# Side-chain requirements for a nanobody against a bacterial cold-shock protein

The nanobody covers an exposed β-sheet face of a bacterial cold-shock protein, where a cluster of phenylalanines is bordered by lysines and other polar residues. All structures and effects described here come from structure prediction, with no measurement of binding.

Target sequence: MQEGIVKFFNEEKGFGFIVPENGHDDIFVHVSGLISTDIRERDKVTFQTQSGKKGMNAVNVQKINVI

Starting nanobody: QVQLVESGGGLVQPGGSLRLSCAASGFTSDDYIMGWYRQAPGKQRELVARFLPGGKTDYADSVKGRFTISGDNAKNTVYLQMNSLKPEDTAVYYCNAIEVFLDGEPGTESYWGQGTQVTVSS

Residues are numbered sequentially along each chain, without an antibody scheme. The target's aromatic patch comprises Phe8, Phe15, Phe17 and Phe28. Around it lie Lys7, Asn10, Lys13, His30, Asn57 and a loop carrying Lys53 and Lys54. Each variant is built on and compared with the baseline, the best design up to that point, and every mutation is in the binder.

1. Aspartate in place of Pro53, in CDR2, is predicted to improve binding. Proline rests against target Phe8, Asn10 and Phe15, whereas aspartate gives up Phe15 and adds a hydrogen bond to Asn10. This polar pairing apparently outweighs the losses, which include a salt bridge from binder Arg45 to target Asp25. The variant becomes the baseline.

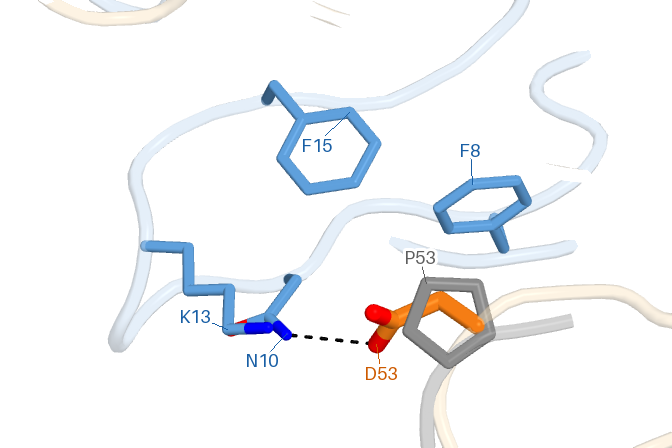
Aspartate (orange) in place of Pro53 (gray), with target Phe8, Asn10, Lys13 and Phe15 in blue. In every panel, a dashed line is a polar contact in that particular model; the text goes by what most predictions agree on, which may be fewer bonds.

2. Phenylalanine in place of Ile33 in CDR1, with isoleucine in place of Val100 in CDR3, gives a predicted gain. Position 33 keeps target Phe8 and exchanges Phe17 for Phe15, while position 100 adds Phe17 to its contacts with Phe15 and Phe28. Larger nonpolar side chains plausibly cover the patch better, although neither mutation can be credited alone. Both are carried forward, despite a lost salt bridge between binder Arg50 and target Asp26.

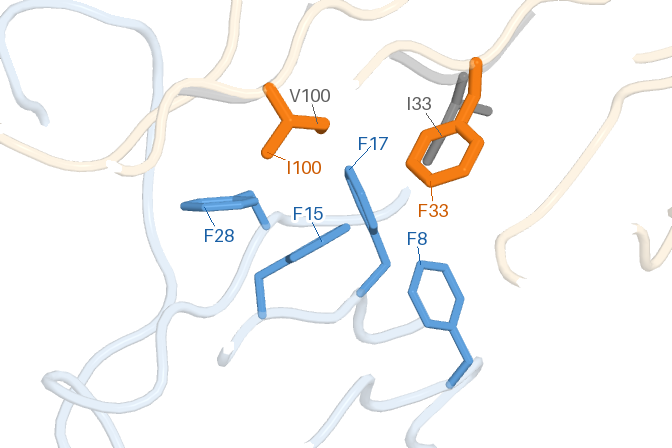
Phenylalanine in place of Ile33 and isoleucine in place of Val100, with target Phe8, Phe15, Phe17 and Phe28.

3. Glycine in place of Arg50, in CDR2, leaves predicted binding essentially unchanged. Neither residue holds a steady contact with the target. Binder Leu52 and Asp58 lose their interactions with target Lys7 at no evident net cost, and the baseline keeps arginine.

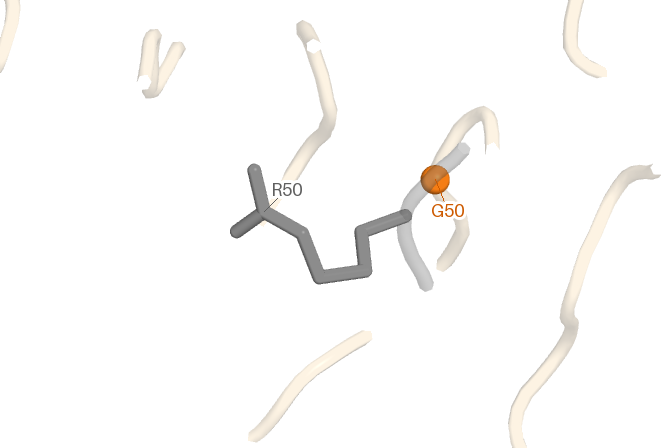
Glycine in place of Arg50, with no target residue near enough to be drawn.

4. Tyrosines in place of Ile98 and Gly107, both in CDR3, are predicted to destabilize the complex severely. Tyr98 sits against target Phe17, which isoleucine only grazes, and Tyr107 meets target Lys53 and Lys54, where glycine makes little contact. However, binder Phe101 leaves Lys54, and binder Thr108 loses its backbone hydrogen bond to that lysine. The added bulk may disturb the seating of CDR3, and neither mutation is kept.

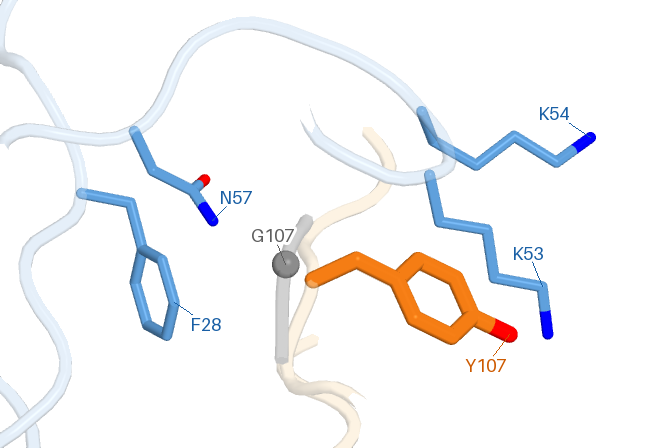
Tyrosine in place of Gly107, with target Phe28, Lys53, Lys54 and Asn57.

5. With valine in place of Thr108 in CDR3, the nanobody is less likely to bind, by the model. Valine is similar in size and still lies against target Phe28, but the backbone hydrogen bond with target Lys54 disappears. Because that bond joins main-chain atoms, threonine probably supports it indirectly, through the local conformation. Threonine stays.

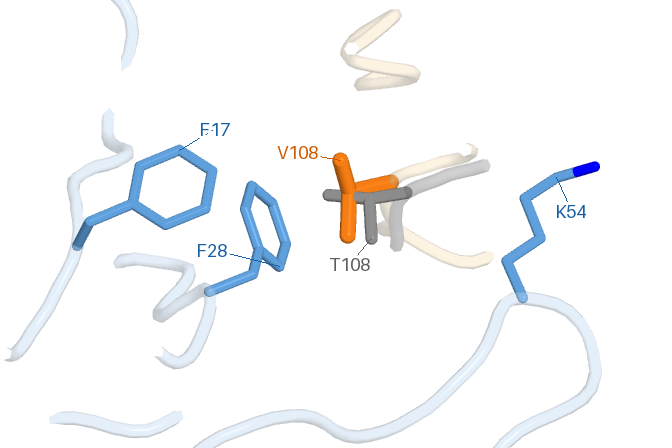
Valine in place of Thr108, with target Phe17, Phe28 and Lys54.

6. Tryptophan in place of Thr108 and glutamine in place of the adjacent Glu109 bring a large predicted loss. Tryptophan covers target Phe17 as well as Phe28 and bonds to the backbone of target Met56, but the backbone bond with Lys54 goes, as does that between binder Pro106 and target Asn57. Neutral glutamine also forfeits the salt bridge to Lys54. Extra aromatic contact seems a poor exchange for these polar links, and the baseline stands.

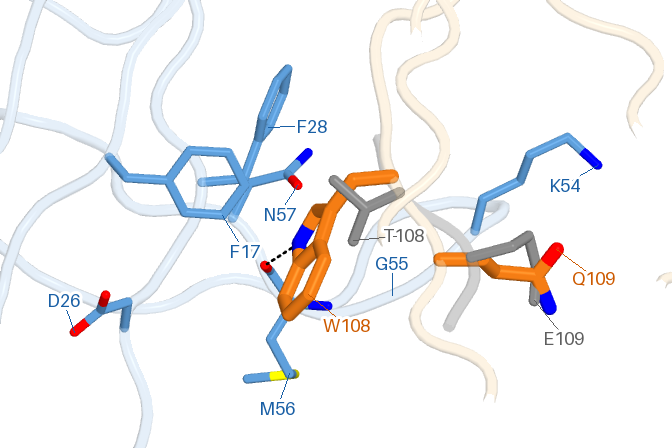
Tryptophan in place of Thr108 and glutamine in place of Glu109, with target residues including Phe17, Phe28, Lys54, Met56 and Asn57.

7. Asparagine in place of Tyr32 in CDR1, together with glutamate in place of Asp58 in CDR2, is predicted to stabilize the complex. Position 32 has no lasting target contact in either form, and both acids form a salt bridge with target Lys7. The longer glutamate might reach the lysine more comfortably, but the contacts do not explain the gain. Both mutations enter the baseline.

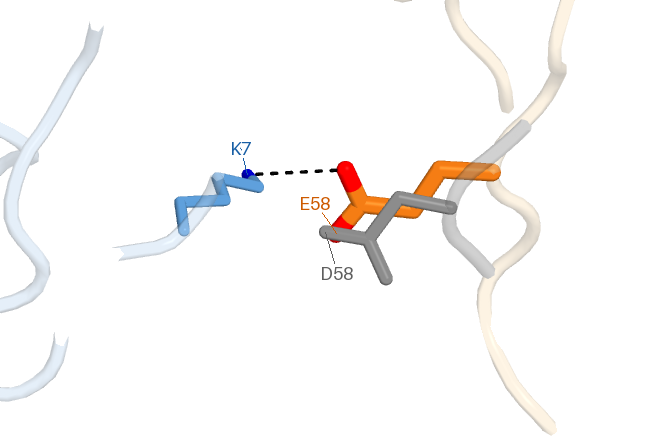
Glutamate in place of Asp58, with target Lys7.

8. Leucine in place of Phe33, combined with asparagine in place of Gly107, is predicted to impair binding greatly. Leucine retains target Phe8 but not Phe15, and Asn107 merely brushes target Phe28. Binder Ile100 loses target Phe17, while binder Phe101 and Thr108 again release target Lys54. Thinner coverage of the patch and a disturbed CDR3 may both contribute, and the pair is discarded.

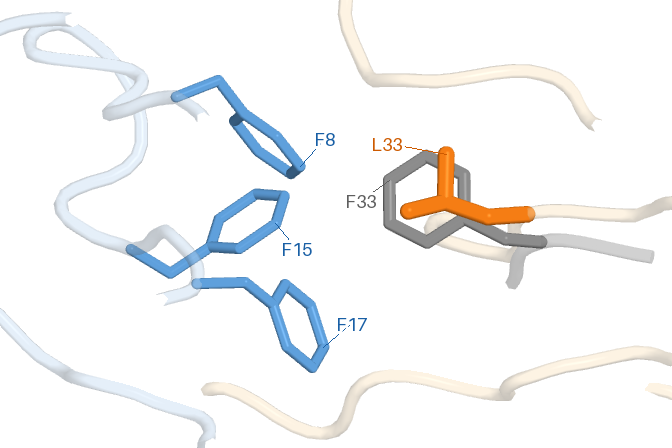
Leucine in place of Phe33, with target Phe8, Phe15 and Phe17.

9. Proline in place of Asp53 and aspartate in place of Glu58, both returns to the starting residues, produce a large predicted loss. The salt bridge to target Lys7 survives, and proline regains target Phe15, but the contact and hydrogen bond with target Asn10 vanish. This agrees with variant 1, although the shorter acid at position 58 may share responsibility. The baseline is retained.

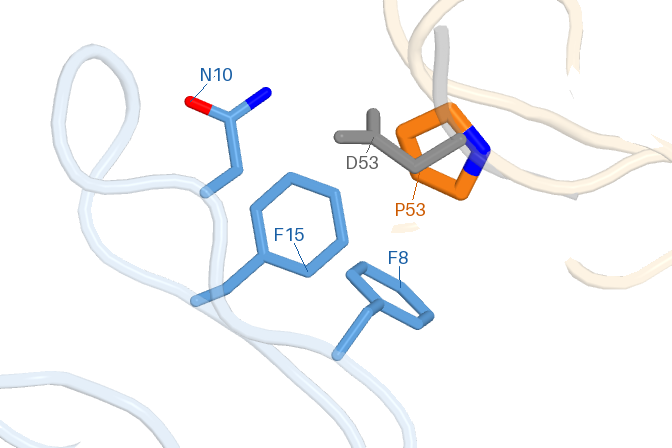
Proline in place of Asp53, with target Phe8, Asn10 and Phe15.

10. With leucine in place of Pro106 and isoleucine in place of Gly107, the nanobody is far less likely to bind, by the model. In the baseline, this CDR3 proline lies against target Phe28 and His30, and its backbone bonds to target Asn57. The variant cannot be placed reliably, so its contacts are unknown. Rigid proline followed by flexible glycine may allow a loop shape that branched residues cannot adopt, and both original residues remain.

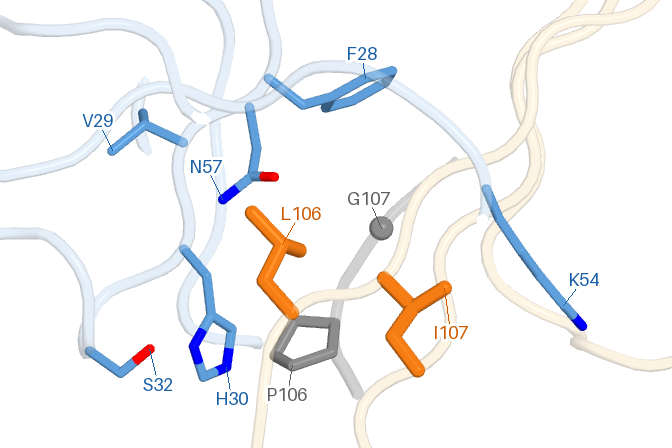
Leucine in place of Pro106 and isoleucine in place of Gly107, with target residues including Phe28, His30, Lys54 and Asn57.

11. Methionine in place of Gly107, on its own, is predicted to destabilize the complex strongly. Methionine contacts target Lys54, but binder Phe101 and the Thr108 backbone lose their hold on that residue, just as in variants 4 and 8. A pattern shared by aromatic, polar and aliphatic replacements suggests that the loop needs the small size or backbone freedom of glycine, which is kept.

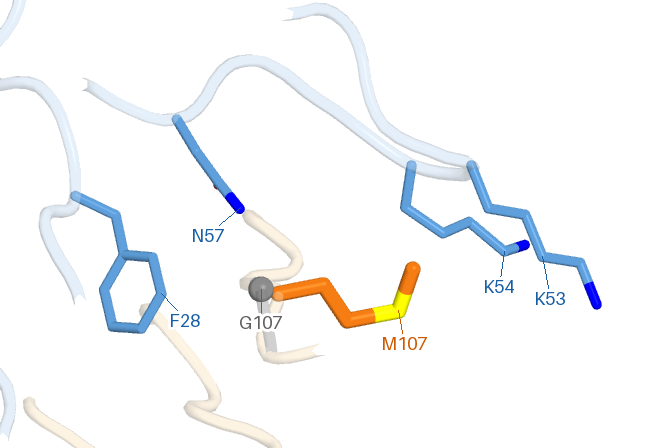
Methionine in place of Gly107, with target Phe28, Lys53, Lys54 and Asn57.

12. Histidine in place of Leu52 in CDR2, with aspartate in place of Glu109, leads to a large predicted loss. Position 52 trades a marginal contact with target Lys7 for one with Phe8, and position 109 goes from resting against target Lys54 to forming a salt bridge with it. These contacts do not account for the result. Neither mutation is adopted.

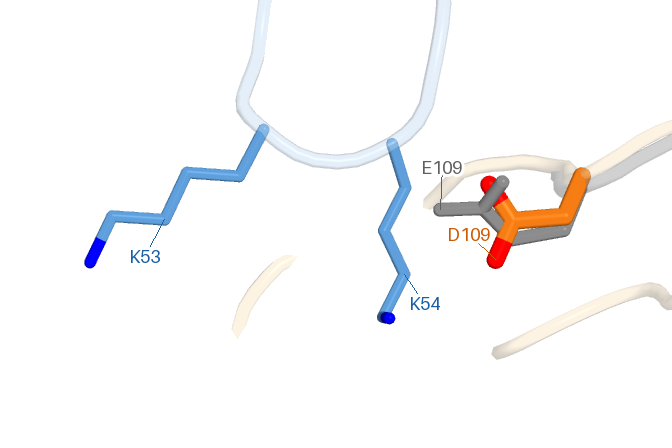
Aspartate in place of Glu109, with target Lys53 and Lys54.

13. Tyrosines in place of Asp53 and Glu58 are predicted to impair binding severely. The mutations remove the carboxylates that pair with target Asn10 and Lys7, and the model finds no dependable arrangement for the complex. Lost charge and added bulk in CDR2 are both possible causes. The acids stay.

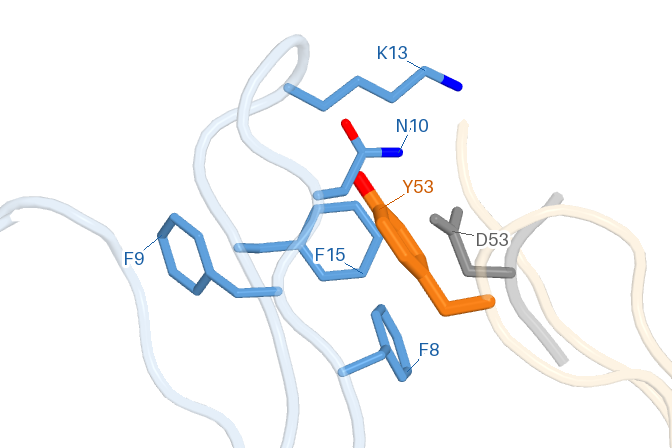
Tyrosine in place of Asp53, laid onto the baseline pose, with target residues including Phe8, Asn10 and Phe15.

14. Aspartate in place of Ile100 makes the nanobody much less likely to bind, by the model. Isoleucine nestles among target Phe15, Phe17 and Phe28, whereas the variant has no trustworthy placement. Burying a carboxylate among these rings would presumably strip it of water without supplying a polar partner. Isoleucine is retained.

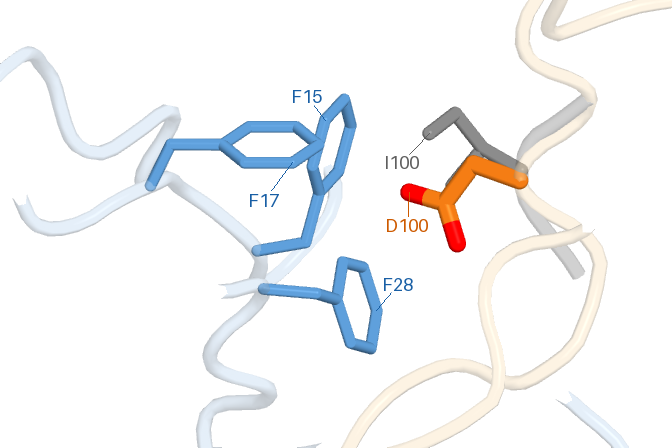
Aspartate in place of Ile100, laid onto the baseline pose, with target Phe15, Phe17 and Phe28.

15. Asparagine in place of Phe33 gives a predicted loss. The ring lies against target Phe8 and Phe15, while asparagine maintains no contact with the target. This single mutation supports the inference that position 33 needs a large nonpolar surface, and the baseline keeps phenylalanine.

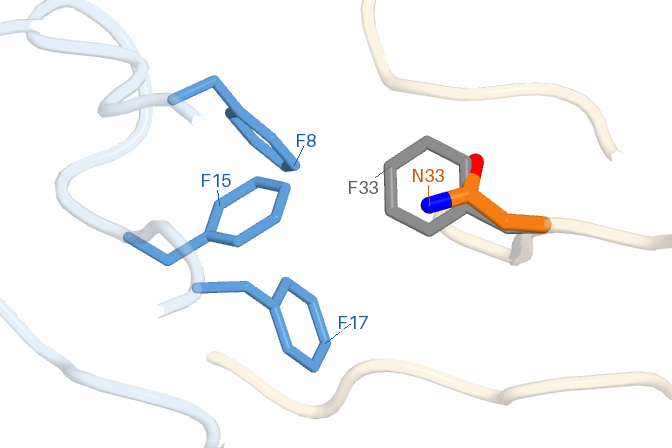
Asparagine in place of Phe33, with target Phe8, Phe15 and Phe17.

16. Methionine in place of Asp53 is predicted to destabilize the complex. Like proline, methionine touches target Phe8 and Phe15 but makes no hydrogen bond to Asn10. At this edge of the patch, a polar partner appears to be worth more than further nonpolar contact, so aspartate remains.

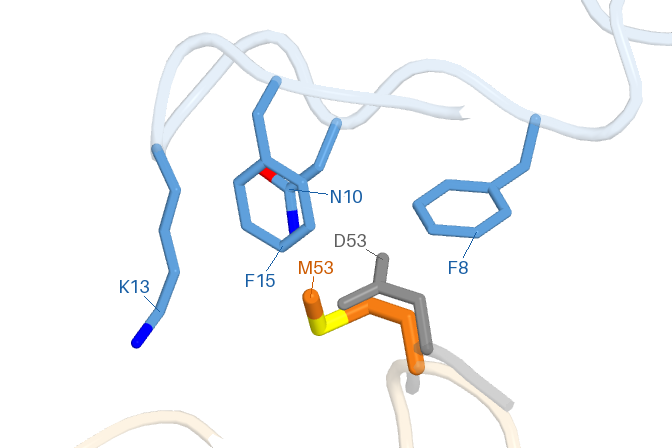
Methionine in place of Asp53, with target Phe8, Asn10, Lys13 and Phe15.

17. Threonine in place of Phe33, alongside tyrosine in place of Ile98, results in a large predicted loss. Threonine loses target Phe8 and Phe15, and the closer contact of Tyr98 with target Phe17 evidently does not compensate. Tyr98 is never tested alone, so its own effect is unresolved. The baseline is unchanged.

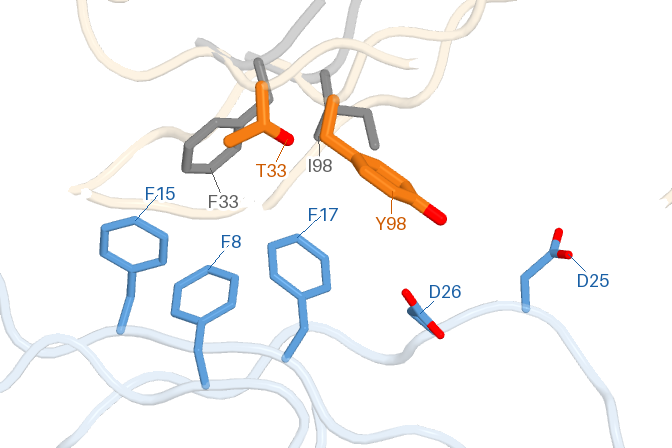
Threonine in place of Phe33 and tyrosine in place of Ile98, with target Phe8, Phe15, Phe17, Asp25 and Asp26.

The best design overall is variant 7, which differs from the start by Asn32, Phe33, Asp53, Glu58 and Ile100. It represents a large predicted gain over the starting nanobody, with an interface modelled at moderate confidence.

Final nanobody: QVQLVESGGGLVQPGGSLRLSCAASGFTSDDNFMGWYRQAPGKQRELVARFLDGGKTEYADSVKGRFTISGDNAKNTVYLQMNSLKPEDTAVYYCNAIEIFLDGEPGTESYWGQGTQVTVSS

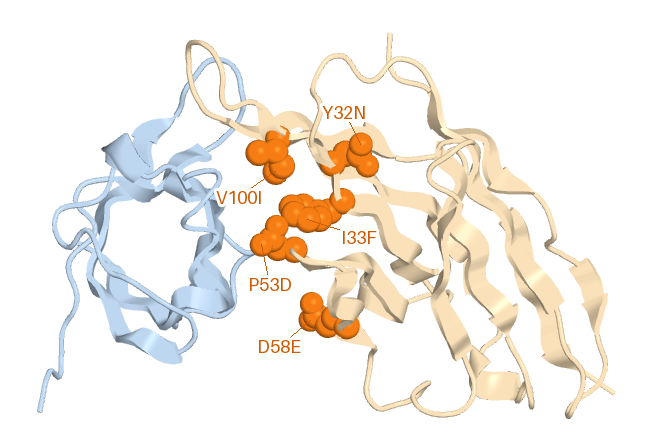
The final complex, with the target in pale blue, the binder in pale orange and the side chains that differ from the start as orange spheres.

Against this target, the predictions favor a nonpolar center with specific polar contacts around it. The binder's center is best served by an aromatic ring at position 33 and a branched hydrophobic residue at position 100, which together cover the target's phenylalanines. At the rim, the favored residues are aspartate at position 53, bonded to target Asn10, and glutamate at position 58, facing Lys7, although the evidence for the latter comes only from paired mutations. Binder Asp31 also pairs with target Lys13 but is untested. In CDR3, the predictions favor keeping Pro106, Gly107 and Thr108, a segment that lies over target Phe28 and forms backbone hydrogen bonds to Asn57 and Lys54. They disfavor a negative charge at position 100, small polar residues at position 33, nonpolar residues at position 53 and every replacement tried for Gly107. Added side-chain contact is not expected to help when it costs the backbone bonds of CDR3.